The target is oxidized purine nucleoside triphosphate hydrolase from a Gammaproteobacteria bacterium.

Target sequence: MRARLEGWQPDLVGTLLFIVQEGRVLLIHKRRGHGAGRINAPGGKLEPGETPLACALRETHEETGVIALGATLRAEMRFLDRAGPDWLGYVFVATGSRGTAVDTPEAAPVWFALDEIPYESMWPDDRLWVPRVLAGDTLRGDFLFENGLLLASRLTPGRFDHPGAGPQRS

Starting minibinder: MDVFDRMKAALEVDEDDPERALELLREAVADDEDLSKVDYSPVQLVEQAAGIFGAFEKDGKARARALRLLAHVQ

Backbone model:
Amino acid sequence: MRARLEGWQPDLVGTLLFIVQEGRVLLIHKRRGHGAGRINAPGGKLEPGETPLACALRETHEETGVIALGATLRAEMRFLDRAGPDWLGYVFVATGSRGTAVDTPEAAPVWFALDEIPYESMWPDDRLWVPRVLAGDTLRGDFLFENGLLLASRLTPGRFDHPGAGPQRS
Amino acid sequence: MDVFDRMKAALEVDEDDPERALELLREAVADDEDLSKVDYSPVQLVEQAAGIFGAFEKDGKARARALRLLAHVQ
């Protein structure tokens, strides 16, 4: 793993965004693209010149009709695939939203209770990190895949601009 | 009245007075139950505004104003 990460560059950069409200999280049934047929967080590829935050908000709105509010960066994930492509993923958590989730050509959104997240219908790494991110952790992760199987994983504490470390107003 | 309307109004001030625009933007966010849960830095606050309006505003005017304000606070 160490030698593969030396000088590593992603093939693709993308985002995931979890809206968490009232003990529930907004996920989507993917209809098209990478991960079609799975349940995932809203997300997708950065467009040229787009910041990760802008991408996360755009993809969420395109896939669900919802505008995420209060999004902060909670994780940076490196997804390595022996057959490619390699992804760098930025993971955001939002504290609120505007609008009602509706089916779109891209996705069918569903609110899940946090203890009912359907990990068996999601990518195999998600059960390793999603609970921790939704509990407020900030993380960096490395995941190695082959033929849809997770071969190796590493999670370490993340140190960003302390996107979740600021004081909560209450 | 809507937090988005208030944020747009704050951004319309920034052409002449970026410090006032930032103050109004922070006030709009502080009154919103969801956005006020995060204590954004000035840069992060303006980036949030740019991202929100970039996601759904068709003409891009509020986003463009936010990006100009971002240049002042960086």

All structures and binding effects here came from computation rather than experiment.

The first design, D39->E, was predicted to perform better against the target than the starting binder. Neither side chain made a steady target contact from this loop position, but binder Q48 gained a hydrogen bond to the backbone of target A71, so the benefit may have been indirect. This design became the baseline.

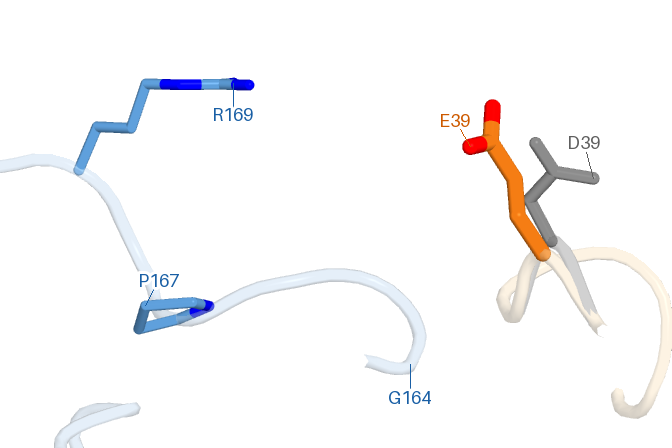
D39->E with target G164, P167 and R169; close-ups show the old side chain in gray, the new one in orange and target residues in blue. Each close-up shows one of several predicted models, with close polar atoms joined by dashes; only those that persist from model to model count as bonds in the text.

D34->A was a probable large impairment. In the baseline, this loop aspartate lay against target L69 and G96 and made a backbone hydrogen bond to T95. The alanine variant could not be placed reliably, which suggested that the larger, charged side chain helped seat the loop.

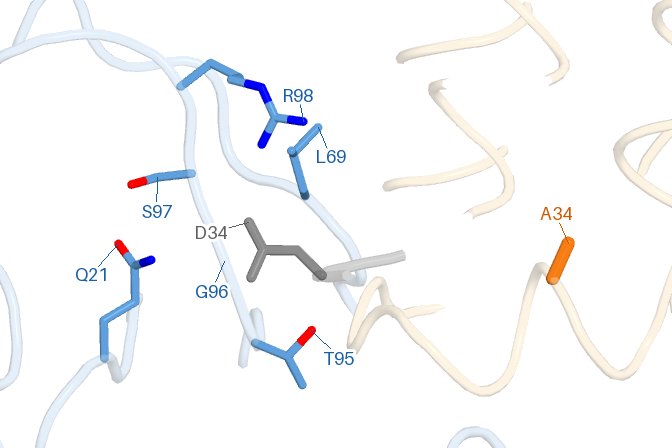
D34->A, overlaid on the baseline pose, with target L69, T95, G96 and R98.

Given S36->G, predicted binding dropped sharply. Neither residue had a stable target contact, but the binder's third helix changed partners: A55 traded target L57 for H61, F56 lost H61, and binder E47 picked up target T51. Glycine may have loosened a loop that helped position the interface.

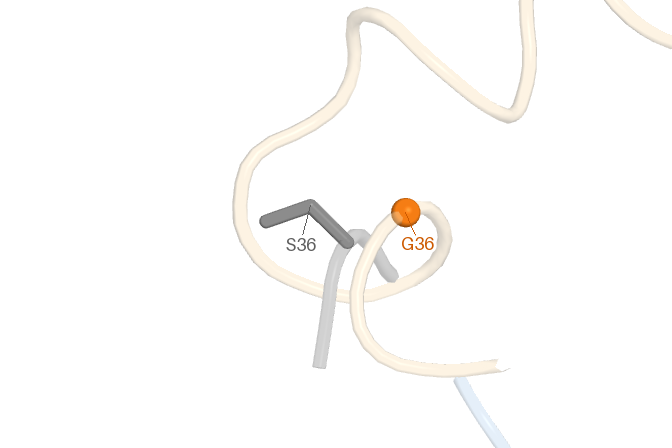
S36->G, with no target residue near enough to draw.

Modelled affinity after K37->G stood far below that of the baseline. The loop lysine had rested against target T95, and the variant had no dependable binding mode. Losing that contact, making the backbone more flexible, or both could have been responsible.

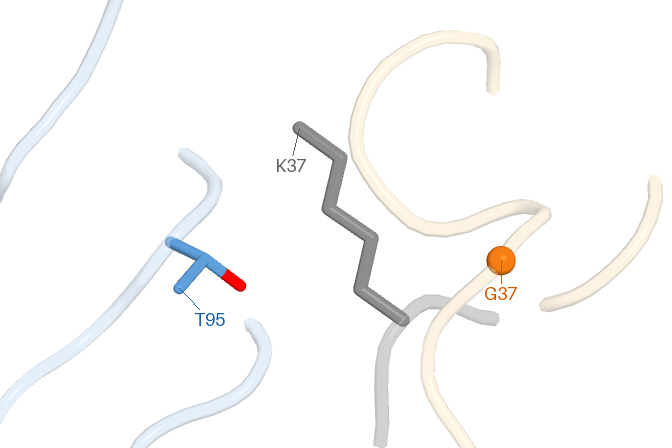
K37->G with target T95.

The I52->V form was expected to grip the target much less tightly. Isoleucine reached from the third helix to target L69, whereas valine, one carbon smaller, only grazed L57. Binder A55 and F56 also lost their packing against target L57 and H61, respectively. New contacts from binder E47 to target L53 and from binder Q48 to the target G70 backbone apparently did not compensate.

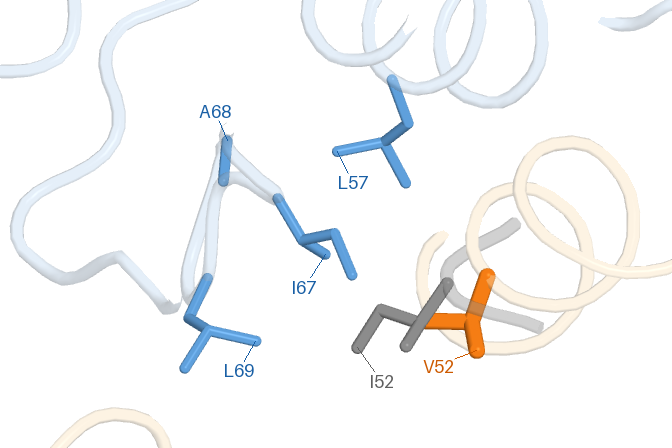
I52->V with target L57, I67, A68 and L69.

The D32->A complex was computed to be much weaker than the baseline. This loop aspartate only brushed target L69, although it had formed a salt bridge with target R98 in the starting design. Alanine held no steady contact and the binder shifted. Its A55 met target R58, but its V38 left target T72 and its Q48 lost the bond to A71. The aspartate may therefore have helped set the binder's orientation.

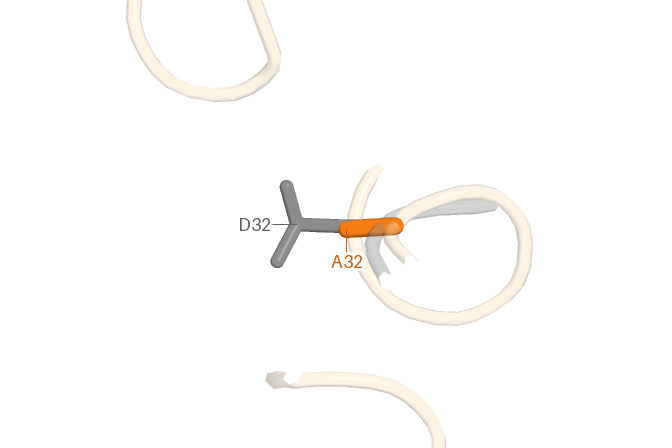
D32->A, with the old binder overlaid on the new pose and no target residue near enough to draw.

The S41->Y variant performed far worse than the baseline in the prediction. The loop serine had no lasting target contact, and with tyrosine no convincing complex emerged. A bulky ring may not have fitted here, though the contacts did not establish that.

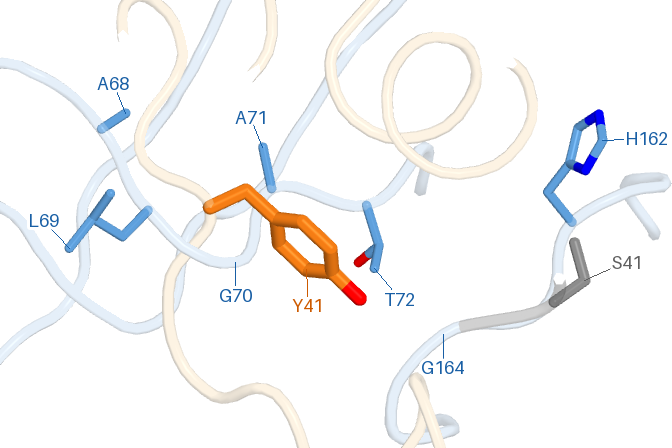
S41->Y, overlaid on the baseline pose, with target A68 through T72, H162 and G164.

D32->L was a probable severe setback. The aspartate's light contact with target L69 gave way to an uncertain placement of the whole binder. Since leucine is about the size of aspartate and alanine had also fared badly, the carboxylate seemed more important than bulk.

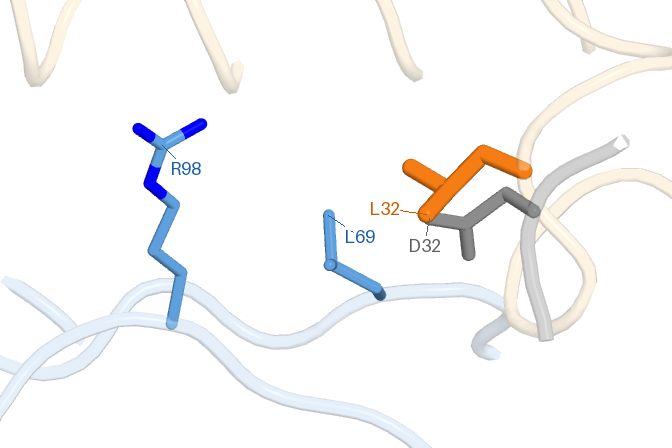
D32->L with target L69 and R98.

With F4->H, computed binding fell steeply. From the first helix, phenylalanine had covered target I67, L69 and R98, while the histidine variant found no reliable fit. A smaller, more polar ring was presumably a poor partner for that largely hydrophobic patch.

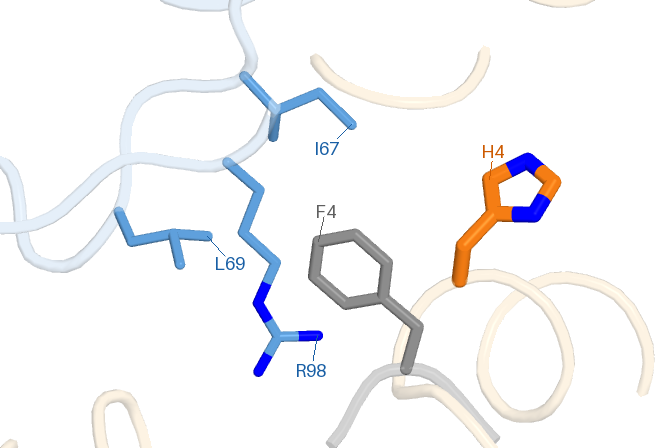
F4->H with target I67, L69 and R98.

Predicted affinity after E47->R on the binder was far below the baseline's. This third-helix glutamate only skimmed target L53, yet arginine left the binding mode unresolved. Charge reversal or extra length could have mattered, but so slight a contact did not explain the result.

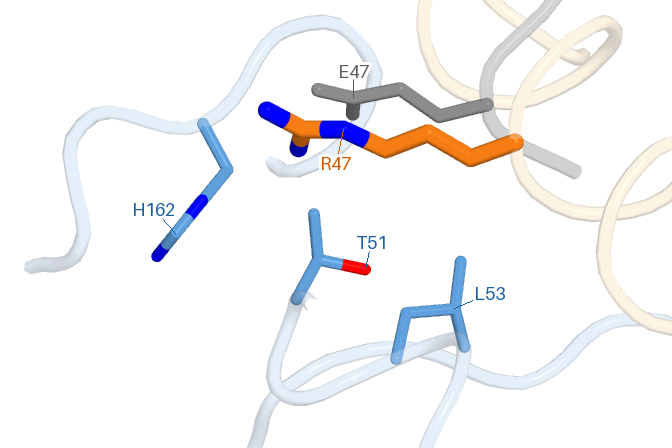
Binder E47->R with target T51, L53 and H162.

The Y40->N form was predicted to hold the target much more weakly. The loop tyrosine made glancing contact with target G70 and A71, and the asparagine variant could not be positioned with confidence. The ring may have supported the loop in a way a short amide could not.

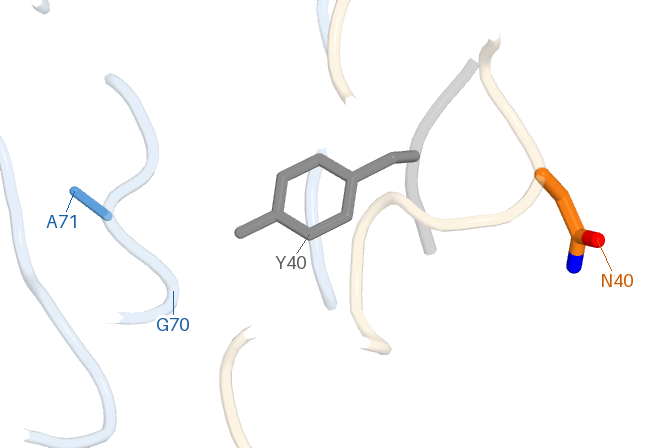
Y40->N, overlaid on the baseline pose, with target G70 and A71.

The modelled Q48->E complex bound less tightly than the baseline. This third-helix residue switched its hydrogen bond from the backbone of target A71 to that of G70. Glutamine's side chain can both donate and accept hydrogen bonds, whereas charged glutamate only accepts, which may have suited this stretch of backbone less well.

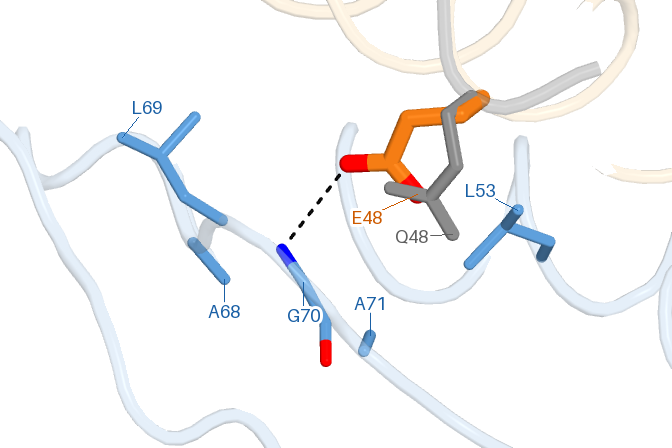
Q48->E with target L53 and A68 through A71.

The S41->T variant was predicted to outperform the baseline. Like serine, threonine had no steady target contact, so the interface offered no direct explanation. Its small branched side chain may have steadied the loop while keeping a hydroxyl near the backbone. The baseline now carried D39->E + S41->T.

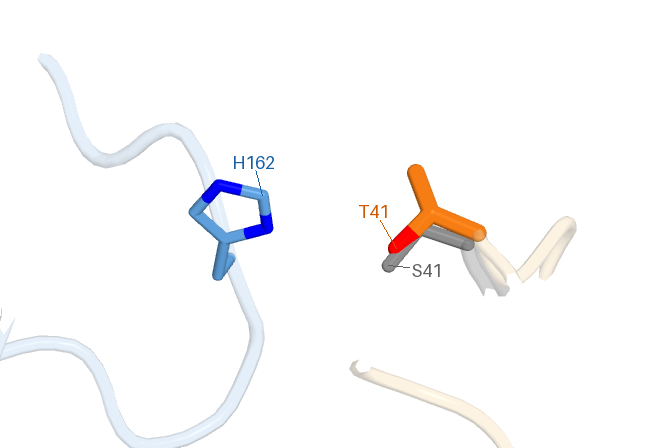
S41->T with target H162.

Q48->E, repeated on this new baseline, was a probable large impairment. The hydrogen bond again moved from the backbone of target A71 to G70. Seeing a loss in both backgrounds strengthened the case for a neutral amide here.

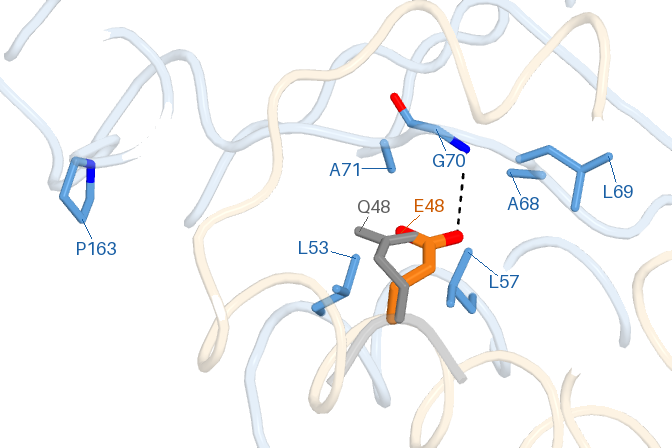
Q48->E in the T41 binder, with target L53, L57 and A68 through A71.

Given V3->I, expected binding dropped a long way. Both residues only brushed target R98 from the first helix, but contacts changed elsewhere. Binder D34, Q48 and A55 lost their contacts with target L69, A71 and L57, respectively, while binder Y40, E47 and A55 gained ones with the target G70 backbone, T51 and H61. The extra carbon may have disturbed how the helices sat together.

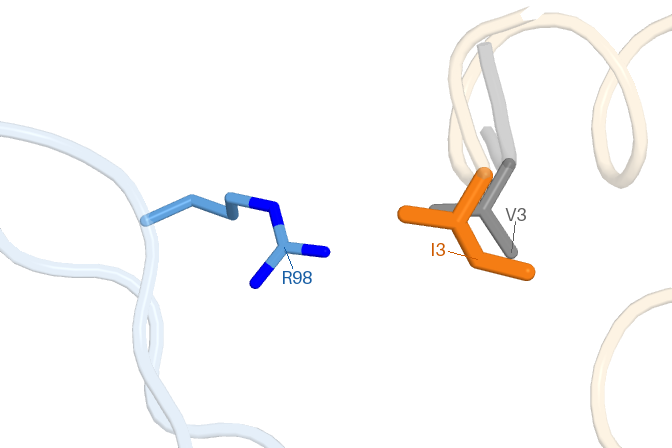
V3->I with target R98.

Computed affinity after L35->F stood above that of the baseline. Phenylalanine kept this loop position against target L69, and the binder settled differently. Binder D34 moved its packing from target L69 and G96 to R98, binder V38 gained L69 as F4 lost it, and binder Q48 bonded to the backbone of target A68. The broader ring may have covered L69 better, although the rearrangement could also have contributed. L35->F joined the baseline.

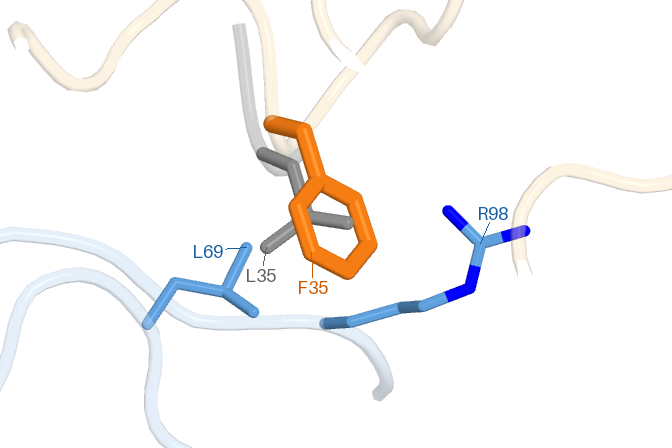
L35->F, with the old binder overlaid on the new pose, beside target L69 and R98.

The A55->S complex was predicted to bind more tightly than the baseline. Alanine on the third helix had only grazed target R58. Serine lay against target H61 and hydrogen-bonded to both H61 and the backbone of E62, while binder K58 gained a salt bridge with target E62. The hydroxyl appeared to satisfy polar partners with little added bulk, and the change was kept.

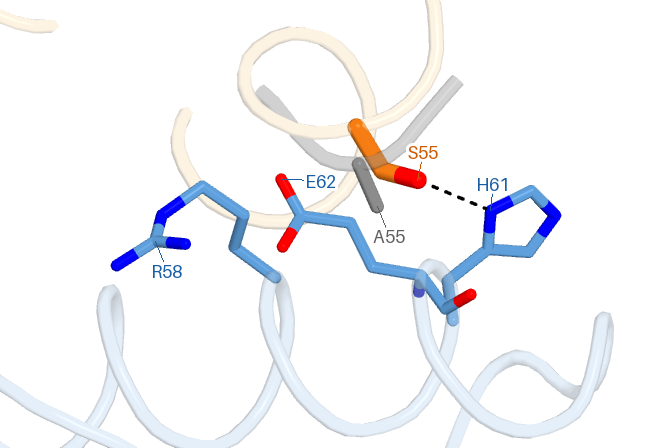
A55->S, with the old binder overlaid on the new pose, beside target R58, H61 and E62.

The best design overall carried L35->F + D39->E + S41->T + A55->S. It had a confidently modelled interface and was predicted to bind far better than the start.

Final sequence: MDVFDRMKAALEVDEDDPERALELLREAVADDEDFSKVEYTPVQLVEQAAGIFGSFEKDGKARARALRLLAHVQ

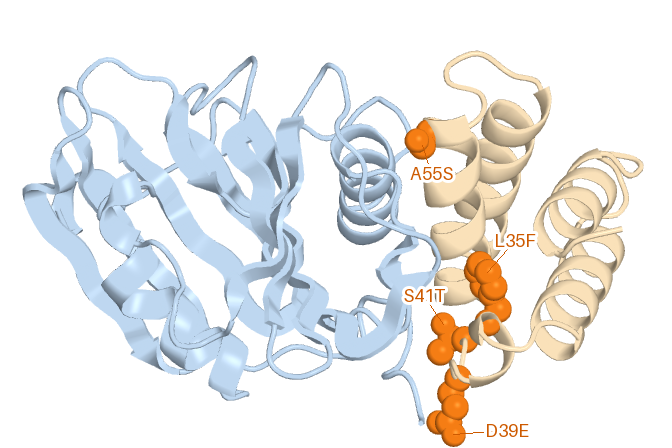
The final complex, with the target in pale blue, the binder in pale orange and side chains that differ from the start as orange spheres.

Taken together, the predictions favored hydrophobic cover over target I67 and L69. In the final binder, F4 and I52 covered I67, while F35 and V38 covered L69, and F56 spanned I67 and H61. Around that patch, they favored a neutral amide at binder 48 for the target backbone, a small hydroxyl at binder 55 for target H61 and E62, and aspartates at binder 32 and 34, both of which ended up paired with target R98.

Binder E47 also sat against target T51, L53 and A54. Binder K58 formed salt bridges with target E47 and E62, and binder R63 with target E47 and E50, although both lay near the like-charged target R58. Binder L67 and L70 rested on target E50 and T51, respectively. Binder positions 38, 56, 58, 63, 67 and 70 were never varied, so their roles were inferred from contacts alone.

In the binder loop, the predictions preferred glutamate at 39 and threonine at 41, even without direct contact, and disfavored glycine at 36 or 37, asparagine at 40 and tyrosine at 41. They also argued against removing the acids at 32 or 34, enlarging V3 to isoleucine, trimming I52 to valine, or introducing histidine at 4, arginine at 47 or glutamate at 48.